Designing a minibinder against an AraC effector-binding domain protein

The target was an AraC effector-binding domain-containing protein from the Bacteroidota/Chlorobiota group.

Target sequence: MDTKIIHEPLEISIYGFSGVALNKDYVGTAFRLMDKMWGIVKSQNIADEGVNIWIYEPDEQVFAGVKLKDVPPQDSGLEFKKIIINRYAYYKHTGPYNMIPQAGSKMKKEIAEQGYNISSPYIEIYGHSTPDPAKSETELLMALKE

Starting binder: MIEELREAFRRAKEGESSAALEILQKLYEASKDEEKKRLLHFWMMAVQYGKIEAAERNFEKLLKEEQ

Predicted complex (target, then binder):
């Protein structure tokens, strides 16, 4: 199986914006939030690590953010999001972003085959800047119950 | 670089995503500026996800800030 079960806790601390994916438009919502976040980061010269992270939670909630090198100015307007996951499924997707839903479906099947139950959040980490879609690497993380 | 970006967005809006990505990829590979590369990556993500309007708004905003 390509999906790994990670029993080590993970902590993710990012800055960005939250929103609700109206009509289940997750990608459109994440892009709107990400565009707003990058506008602030650029205009205020905030030092970022270049790692875009999208976090999905129940009730169509989406958070789109970035890891920053330092704590941003207190009045930046950026929202802080901290996620702590004690156990999660991990899969590194190599390839075009439009194939991510299929990778997610495969993950869910492999998680069930290994005897685990999916919880929230689901996380997509866009950590590698590559111009070639076939070589893009996206890390998919699904929190597990218990 | 401005005219090449406008061409990439035009092609993407016309459904020519592969051509748009090739233009952006060439600009990315030619750049030595890490901030510019991050912007190009954001624009390539937008083309792959079909969110061209978001990319164009970001680009036009940056042009106004440079003035």
């Amino acid at each position: 199986m390509d999906t790994k079960i990670i029993h080590e806790p993970l902590e993710i601390s990012i800055y960005g914006f939250s929103g609700v994916a109206l009509n289940k438009d997750y990608v459109g919502t994440a892009f709107r939030l990400m565009d707003k976040m990058w506008g602030i980061v650029k205009s205020q010269n905030i030092a970022d690590e270049g790692v875009n992270i999208w976090i999905y939670e129940p009730d169509e909630q989406v958070f789109a953010g970035v890891k920053l090198k330092d704590v941003p100015p207190q009045d930046s307007g950026l929202e802080f999001k901290k996620i702590i996951i004690n156990r999660y499924a991990y899969y590194k997707h190599t390839g075009p972003y439009n194939m991510i839903p299929q990778a997610g479906s495969k993950m869910k099947k492999e998680i069930a085959e290994q005897g685990y139950n999916i919880s929230s959040p689901y996380i997509e980490i866009y950590g590698h800047s590559t111009p070639d879609p076939a070589k893009s690497e996206t890390e998919l993380l699904m929190a597990l119950k218990e | 670089m401005i005219e090449e970006l406008r061409e990439a967005f035009r092609r993407a809006k016309e459904g020519e995503s592969s051509a748009a990505l090739e233009i952006l990829q060439k600009l990315y590979e030619a750049s030595k500026d890490e901030e510019k590369k991050r912007l190009l990556h954001f624009w390539m993500m937008a083309v792959q996800y079909g969110k061209i309007e978001a990319a164009e708004r970001n680009f036009e905003k940056l042009l106004k800030e440079e003035q």

Every structure and every effect on binding described here was predicted by computer, not measured.

The first variant carried Arg38→Gln in helix 3 of the binder. The starting design could not be placed reliably on the target, so the arginine had no contacts to assign. The swap was predicted to improve binding, and this variant became the template, the design on which further swaps were made. Gln38 lay against the target's Trp38, but without an earlier pose for comparison, the cause of the gain was unclear.

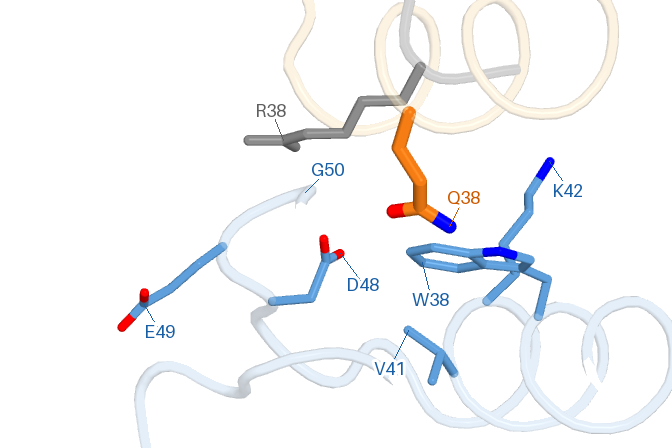
Arg38→Gln near target Trp38, Lys42 and Asp48, with the old side chain in gray, the new one in orange and target residues in blue. Dashes in these pictures mark polar contacts in a single prediction; some don't hold up in repeat predictions, and the text doesn't count them.

Tyr28→Phe in helix 2 came together with Glu65→Leu in helix 4. Neither old residue touched the target consistently. The variant was expected to be a stronger binder and became the template. Phe28 met target Ser129 and Leu65 met target Lys42 and Ser43, while binder His41 gained a hydrogen bond to target Ser129. Both swaps removed polar groups, which may have eased close packing, though their contributions could not be separated.

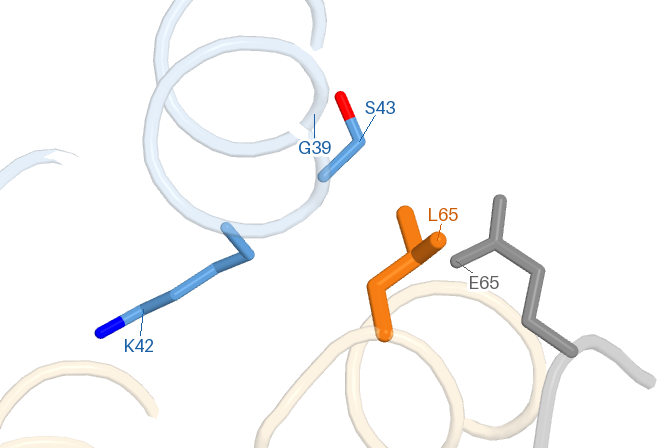
Glu65→Leu, overlaid beside target Gly39, Lys42 and Ser43.

Leu21→Phe in helix 2 was paired with Ala54→Pro in helix 4. The leucine had rested on target Pro133, and the alanine had just grazed target Asp35. Together they were predicted to impair binding severely, and neither was kept. No reliable pose emerged. Proline may have disturbed the helix, or the larger ring may have crowded target Pro133.

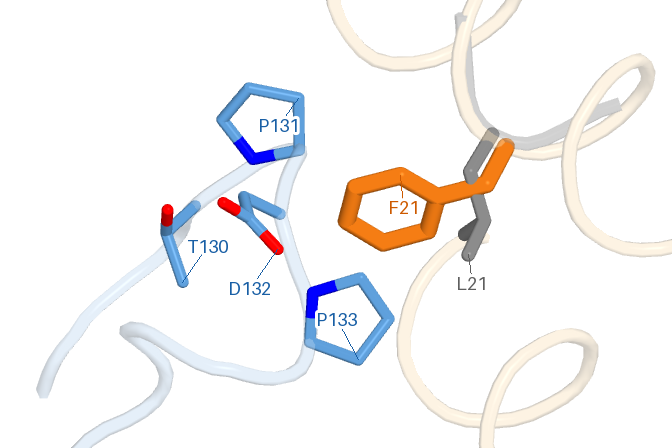
Leu21→Phe, overlaid near target Pro131, Asp132 and Pro133.

Leu65→Arg replaced the side chain lying against target Lys42 and Ser43. This variant was expected to be a weaker binder, so leucine stayed. Arg65 only brushed target Ser43, and binder His41 lost its hydrogen bond to target Ser129. Leucine can lie along the hydrocarbon stem of a lysine, whereas arginine may have been pushed away here by the like charge.

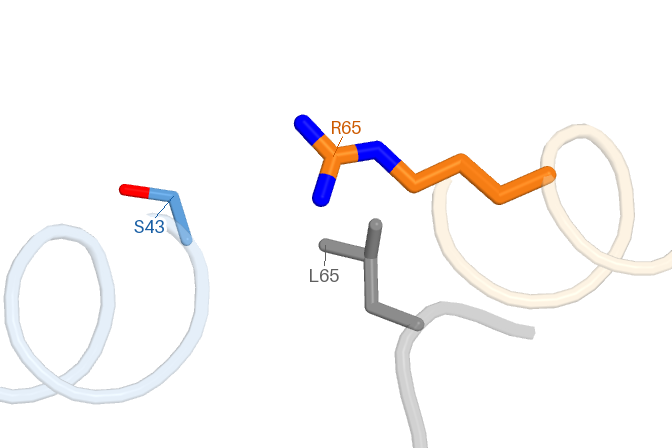
Leu65→Arg, overlaid beside target Ser43.

Gln38→Tyr changed a residue that, in the current template, hydrogen-bonded to target Asp48 and touched target Gly50. The prediction was for impaired binding, and the swap was dropped. The variant had no dependable placement, perhaps because a broad, rigid ring fitted poorly beside the target's Trp38.

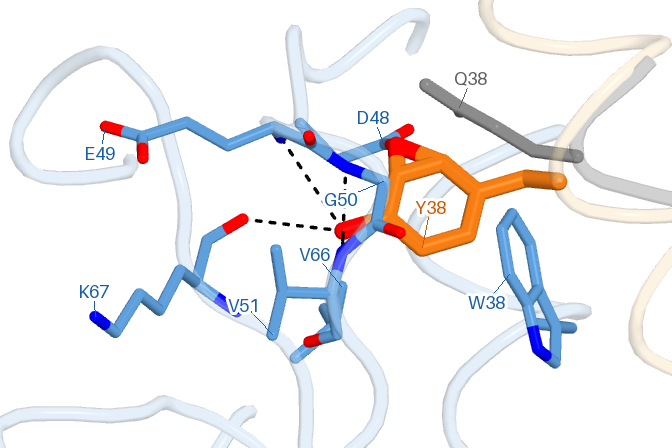
Gln38→Tyr near target Trp38, Asp48, Glu49 and Gly50.

Tyr49→Glu altered a helix 3 residue that sat among target Val27, Phe31, Trp54, Tyr97 and Tyr126 and hydrogen-bonded to the last of these. A far weaker binder was expected, and tyrosine was retained. The complex could no longer be modelled with confidence. A shorter side chain with a negative charge was probably a poor match for this largely aromatic pocket, where a carboxylate would be costly to bury.

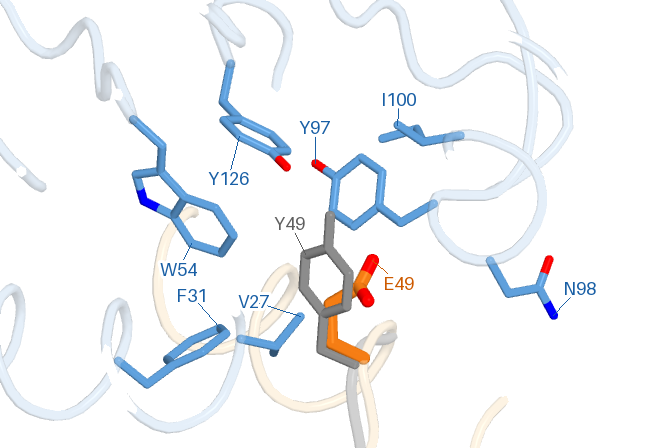
Tyr49→Glu, overlaid among target Val27, Phe31, Trp54, Tyr97 and Tyr126.

Gln38→Ile again replaced the glutamine that reached target Asp48 and Gly50. It was predicted to impair binding and was set aside. Ile38 touched target Trp38, Gly50 and His128 but could not hydrogen-bond to Asp48. Binder His41 also left target Ser129 for the backbone of Gly127. The branched side chain may have nudged the helix out of position, though the contacts did not establish this.

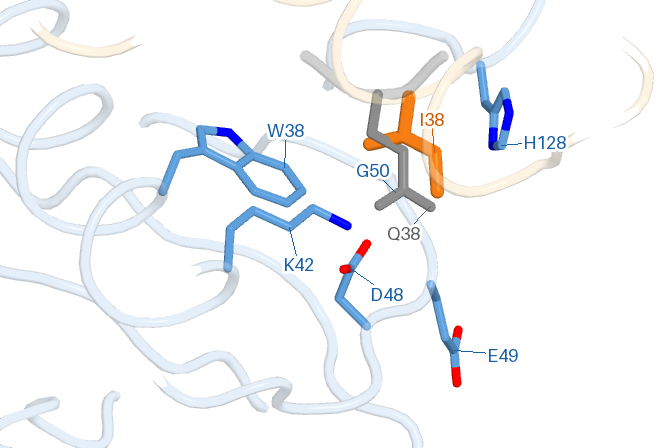
Gln38→Ile near target Trp38, Asp48, Gly50 and His128.

Phe28→Tyr and His41→Tyr were made together. Both old residues had touched target Ser129, with the histidine, in helix 3, also supplying a hydrogen bond. The pair was predicted to impair binding greatly, leaving the template unchanged. No trustworthy pose was found. Since an earlier template had docked with Tyr28, crowding at binder position 41 seemed the likelier cause, but that swap was not tested alone.

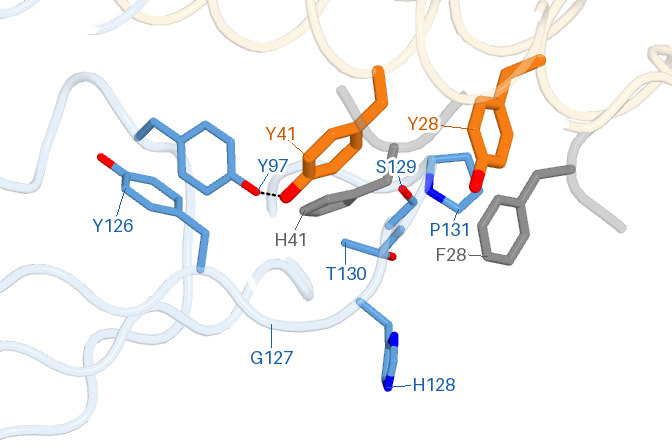
His41→Tyr and Phe28→Tyr near target Tyr97 and the stretch from Tyr126 to Pro131.

Gln48→Ile in helix 3 came with Gln67→Glu at the binder's C-terminus. Gln48 had touched target Tyr97 and Pro133, hydrogen-bonding to the Tyr97 backbone and to target Ser136, while Gln67 had no regular partner. The variant was expected to be a much weaker binder and was discarded. Its position on the target was unresolved. Isoleucine cannot make the hydrogen bonds of an amide, a plausible explanation, although the added terminal charge could have contributed.

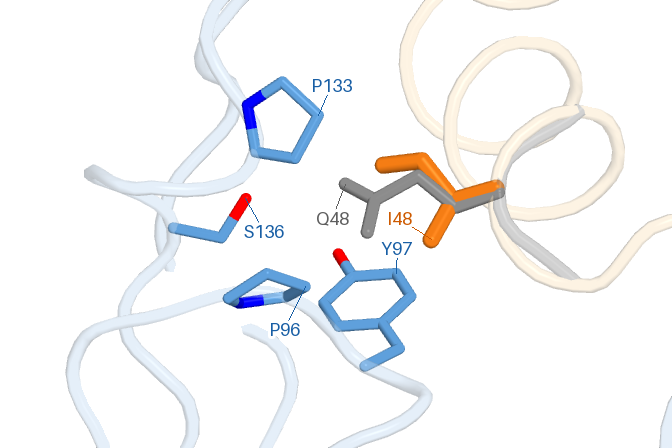
Gln48→Ile, overlaid near target Pro96, Tyr97, Pro133 and Ser136.

Leu21→Val was combined with Leu39→Glu in helix 3. Leu21 had contacted target Pro133, and Leu39 had lain against target Trp38 and Lys42. Binding was predicted to be badly impaired, so both leucines remained. The variant found no convincing pose. Valine shortened one nonpolar contact and glutamate put a charge into another, and either could have been responsible.

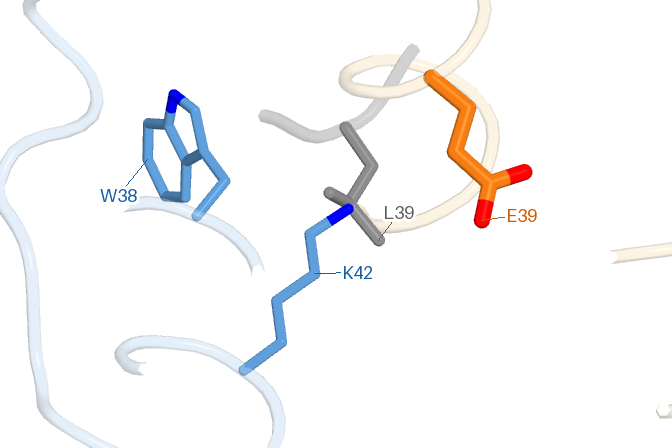
Leu39→Glu beside target Trp38 and Lys42.

Tyr49→Lys returned to the tyrosine held by target Val27, Phe31, Trp54, Tyr97 and Tyr126. Predicted binding was essentially unchanged, and the template kept its tyrosine. Lys49 preserved those contacts apart from Phe31, including the hydrogen bond to Tyr126. The pose shifted, bringing binder Gln25, Phe28 and Glu29 onto target Pro131. Lysine's long hydrocarbon stem probably stood in for part of the ring, and its positive tip may have suited nearby target Glu124, which would have repelled a glutamate.

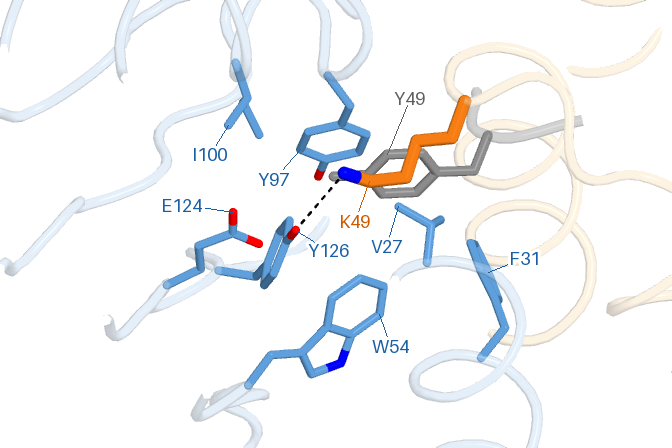
Tyr49→Lys among target Val27, Phe31, Trp54, Tyr97, Glu124 and Tyr126.

Phe42→Pro in helix 3 was paired with Glu66→Asp in helix 4. The phenylalanine had covered target Phe31, Met34, Asp35 and Trp38, and the glutamate had formed a salt bridge with target Lys42. The expectation was a far weaker binder, and neither swap survived. The binder could not be docked with any certainty. Proline likely removed a broad contact and distorted the main binding helix, while the shorter aspartate may also have strained the salt bridge.

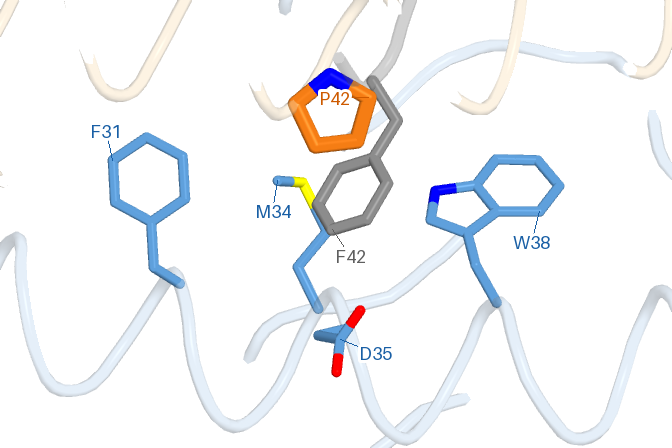
Phe42→Pro against target Phe31, Met34, Asp35 and Trp38.

Leu21→Asn and Gln67→His changed the residue touching target Pro133 and the free terminal residue, respectively. They were predicted to impair binding and were not carried forward. Again the pose was uncertain. Every variant that replaced Leu21 had lost ground, suggesting that leucine suited the position, but each had carried a second swap.

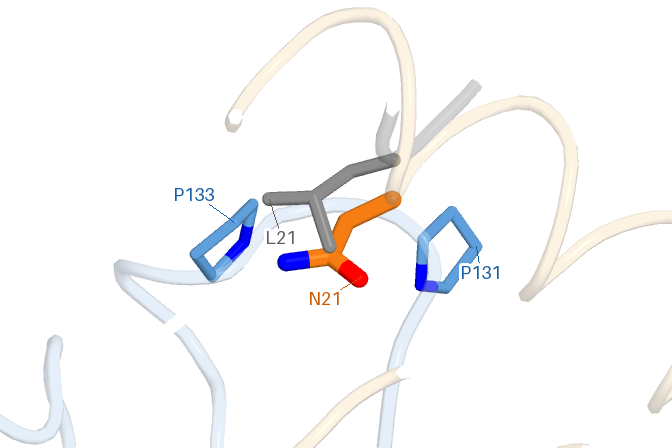
Leu21→Asn near target Pro131 and Pro133.

Gln38→Pro removed the amide that hydrogen-bonded to target Asp48 beside Gly50. The variant was expected to bind about as well as the template, which stayed as it was. Pro38 touched target Trp38 and Gly50, so the bond to Asp48 appeared dispensable. Proline may have been tolerated because this position lies early in helix 3, where its missing backbone hydrogen tends to matter less.

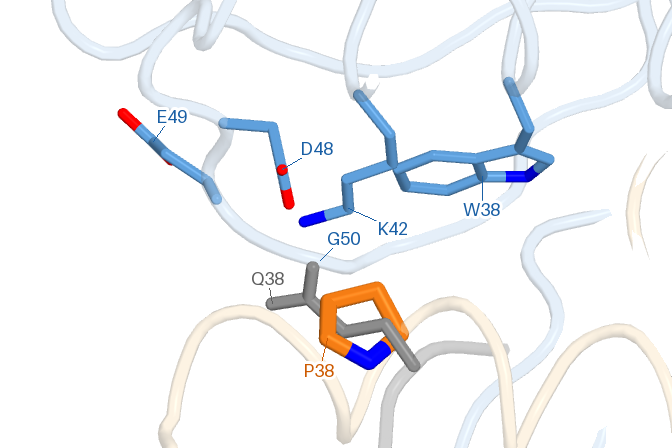
Gln38→Pro near target Trp38, Asp48 and Gly50.

Leu39→Ala was made with Phe42→Tyr. The leucine had touched target Trp38 and Lys42, and the phenylalanine target Phe31, Met34, Asp35 and Trp38. A weaker binder was expected, and the pair was dropped. Tyr42 kept the ring's contacts and added a hydrogen bond to target Asp35, but Ala39 no longer reached the target, and binder His41 left target Ser129. The lost packing may have outweighed the new bond, although neither swap was isolated.

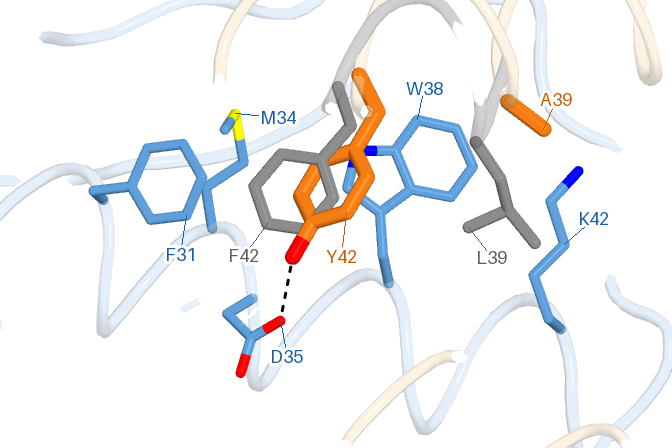
Phe42→Tyr and Leu39→Ala near target Phe31, Met34, Asp35, Trp38 and Lys42.

Glu29→Ile in helix 2 came with Gln38→Arg, which restored the starting residue. Glu29 had made no lasting contact, while Gln38 had reached target Asp48 and Gly50. The combination was predicted to improve binding and became the template. Ile29 settled on target Pro131, as did binder Phe28, and binder Gln25 hydrogen-bonded to that proline's backbone. Binder Leu21 left target Pro133. Arg38 lay against target Trp38 and Lys42, despite sharing the lysine's charge. Better nonpolar cover of the proline was a plausible source of the gain, but the arginine's share remained unknown.

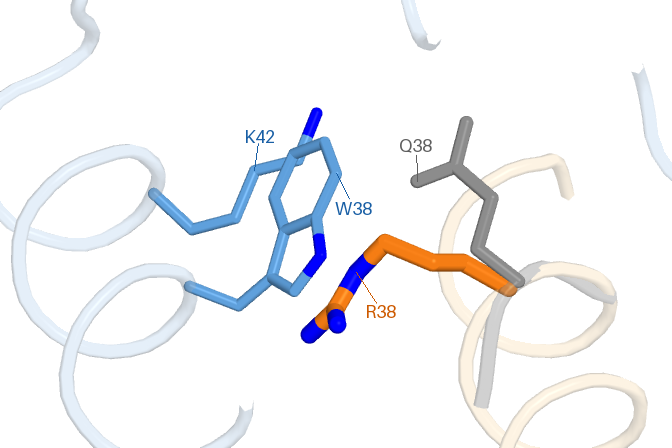
Gln38→Arg, overlaid beside target Trp38 and Lys42.

Trp43→Phe changed a helix 3 residue that made no consistent contact with the target. This variant was expected to be a much stronger binder and took over as the template. Phe43 did not engage the target either. However, binder Arg57 now touched target Arg32 and formed a salt bridge with target Asp35, while binder Phe42 drew away from target Phe31 and Asp35. The effect was presumably indirect, with the smaller ring perhaps letting the binder's helices settle differently.

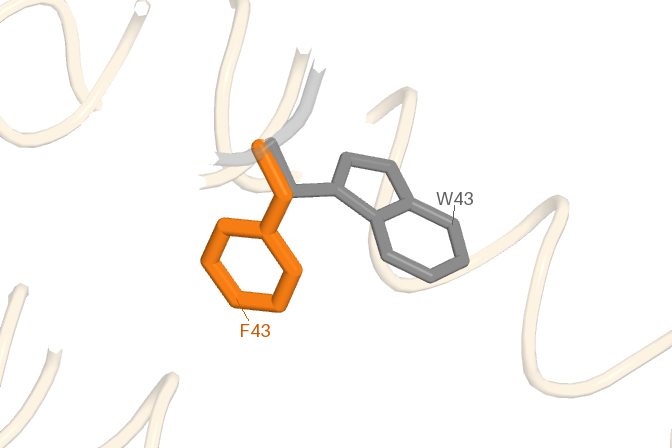
Trp43→Phe, with no target residue close enough to be drawn.

Phe28→Leu replaced the ring lying on target Ser129 and Pro131. No appreciable change in binding was predicted, and phenylalanine was retained. Leu28 kept only the proline contact, while binder Glu35 gained a salt bridge with target Lys42. A smaller nonpolar side chain thus seemed sufficient here.

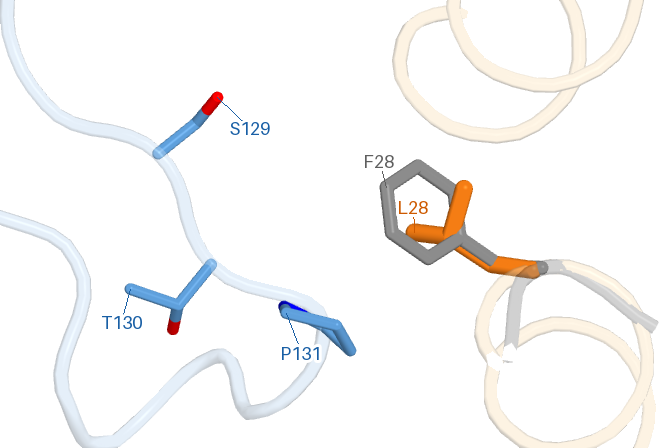
Phe28→Leu near target Ser129, Thr130 and Pro131.

The best design overall was the template produced by Trp43→Phe. It also carried Tyr28→Phe, Glu29→Ile and Glu65→Leu, with position 38 back at arginine. It had a confidently modelled interface and was expected to be a far stronger binder than the starting design.

Final binder: MIEELREAFRRAKEGESSAALEILQKLFIASKDEEKKRLLHFFMMAVQYGKIEAAERNFEKLLKLEQ

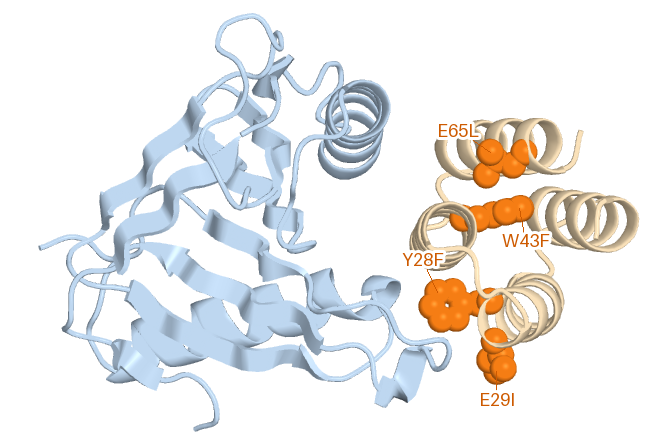
The final complex, with the target in pale blue, the binder in pale orange and side chains that differ from the start as orange spheres.

Taken together, the predictions favored a binder whose helix 3 covered the target's aromatic surface. Binder Met45 and Tyr49 lay against target Phe31, Trp54 and Tyr97 and both reached Tyr126, while binder Phe42 covered target Met34 and Trp38. Position 49 appeared to need a long side chain with both nonpolar surface and a hydrogen-bond donor, as tyrosine or lysine provided. Binder His41 and Gln48 added hydrogen bonds to target Tyr97, and variants that replaced them fared poorly, though always alongside another swap.

Around this core, the predictions favored nonpolar residues at binder positions 28 and 29 over target Pro131, with binder Gln25 bonding to its backbone. They also favored leucine over arginine at binder position 65 and, most clearly, phenylalanine over tryptophan at 43, away from the interface. Binder Lys51 and Arg57 supplied positive charges for target Asp25 and Asp35, although neither was varied.

The predictions argued against glutamate at binder position 49 and tyrosine or isoleucine at 38. On the less certain evidence of paired swaps, they also discouraged proline at binder positions 42 and 54 and replacement of the leucines at 21 and 39.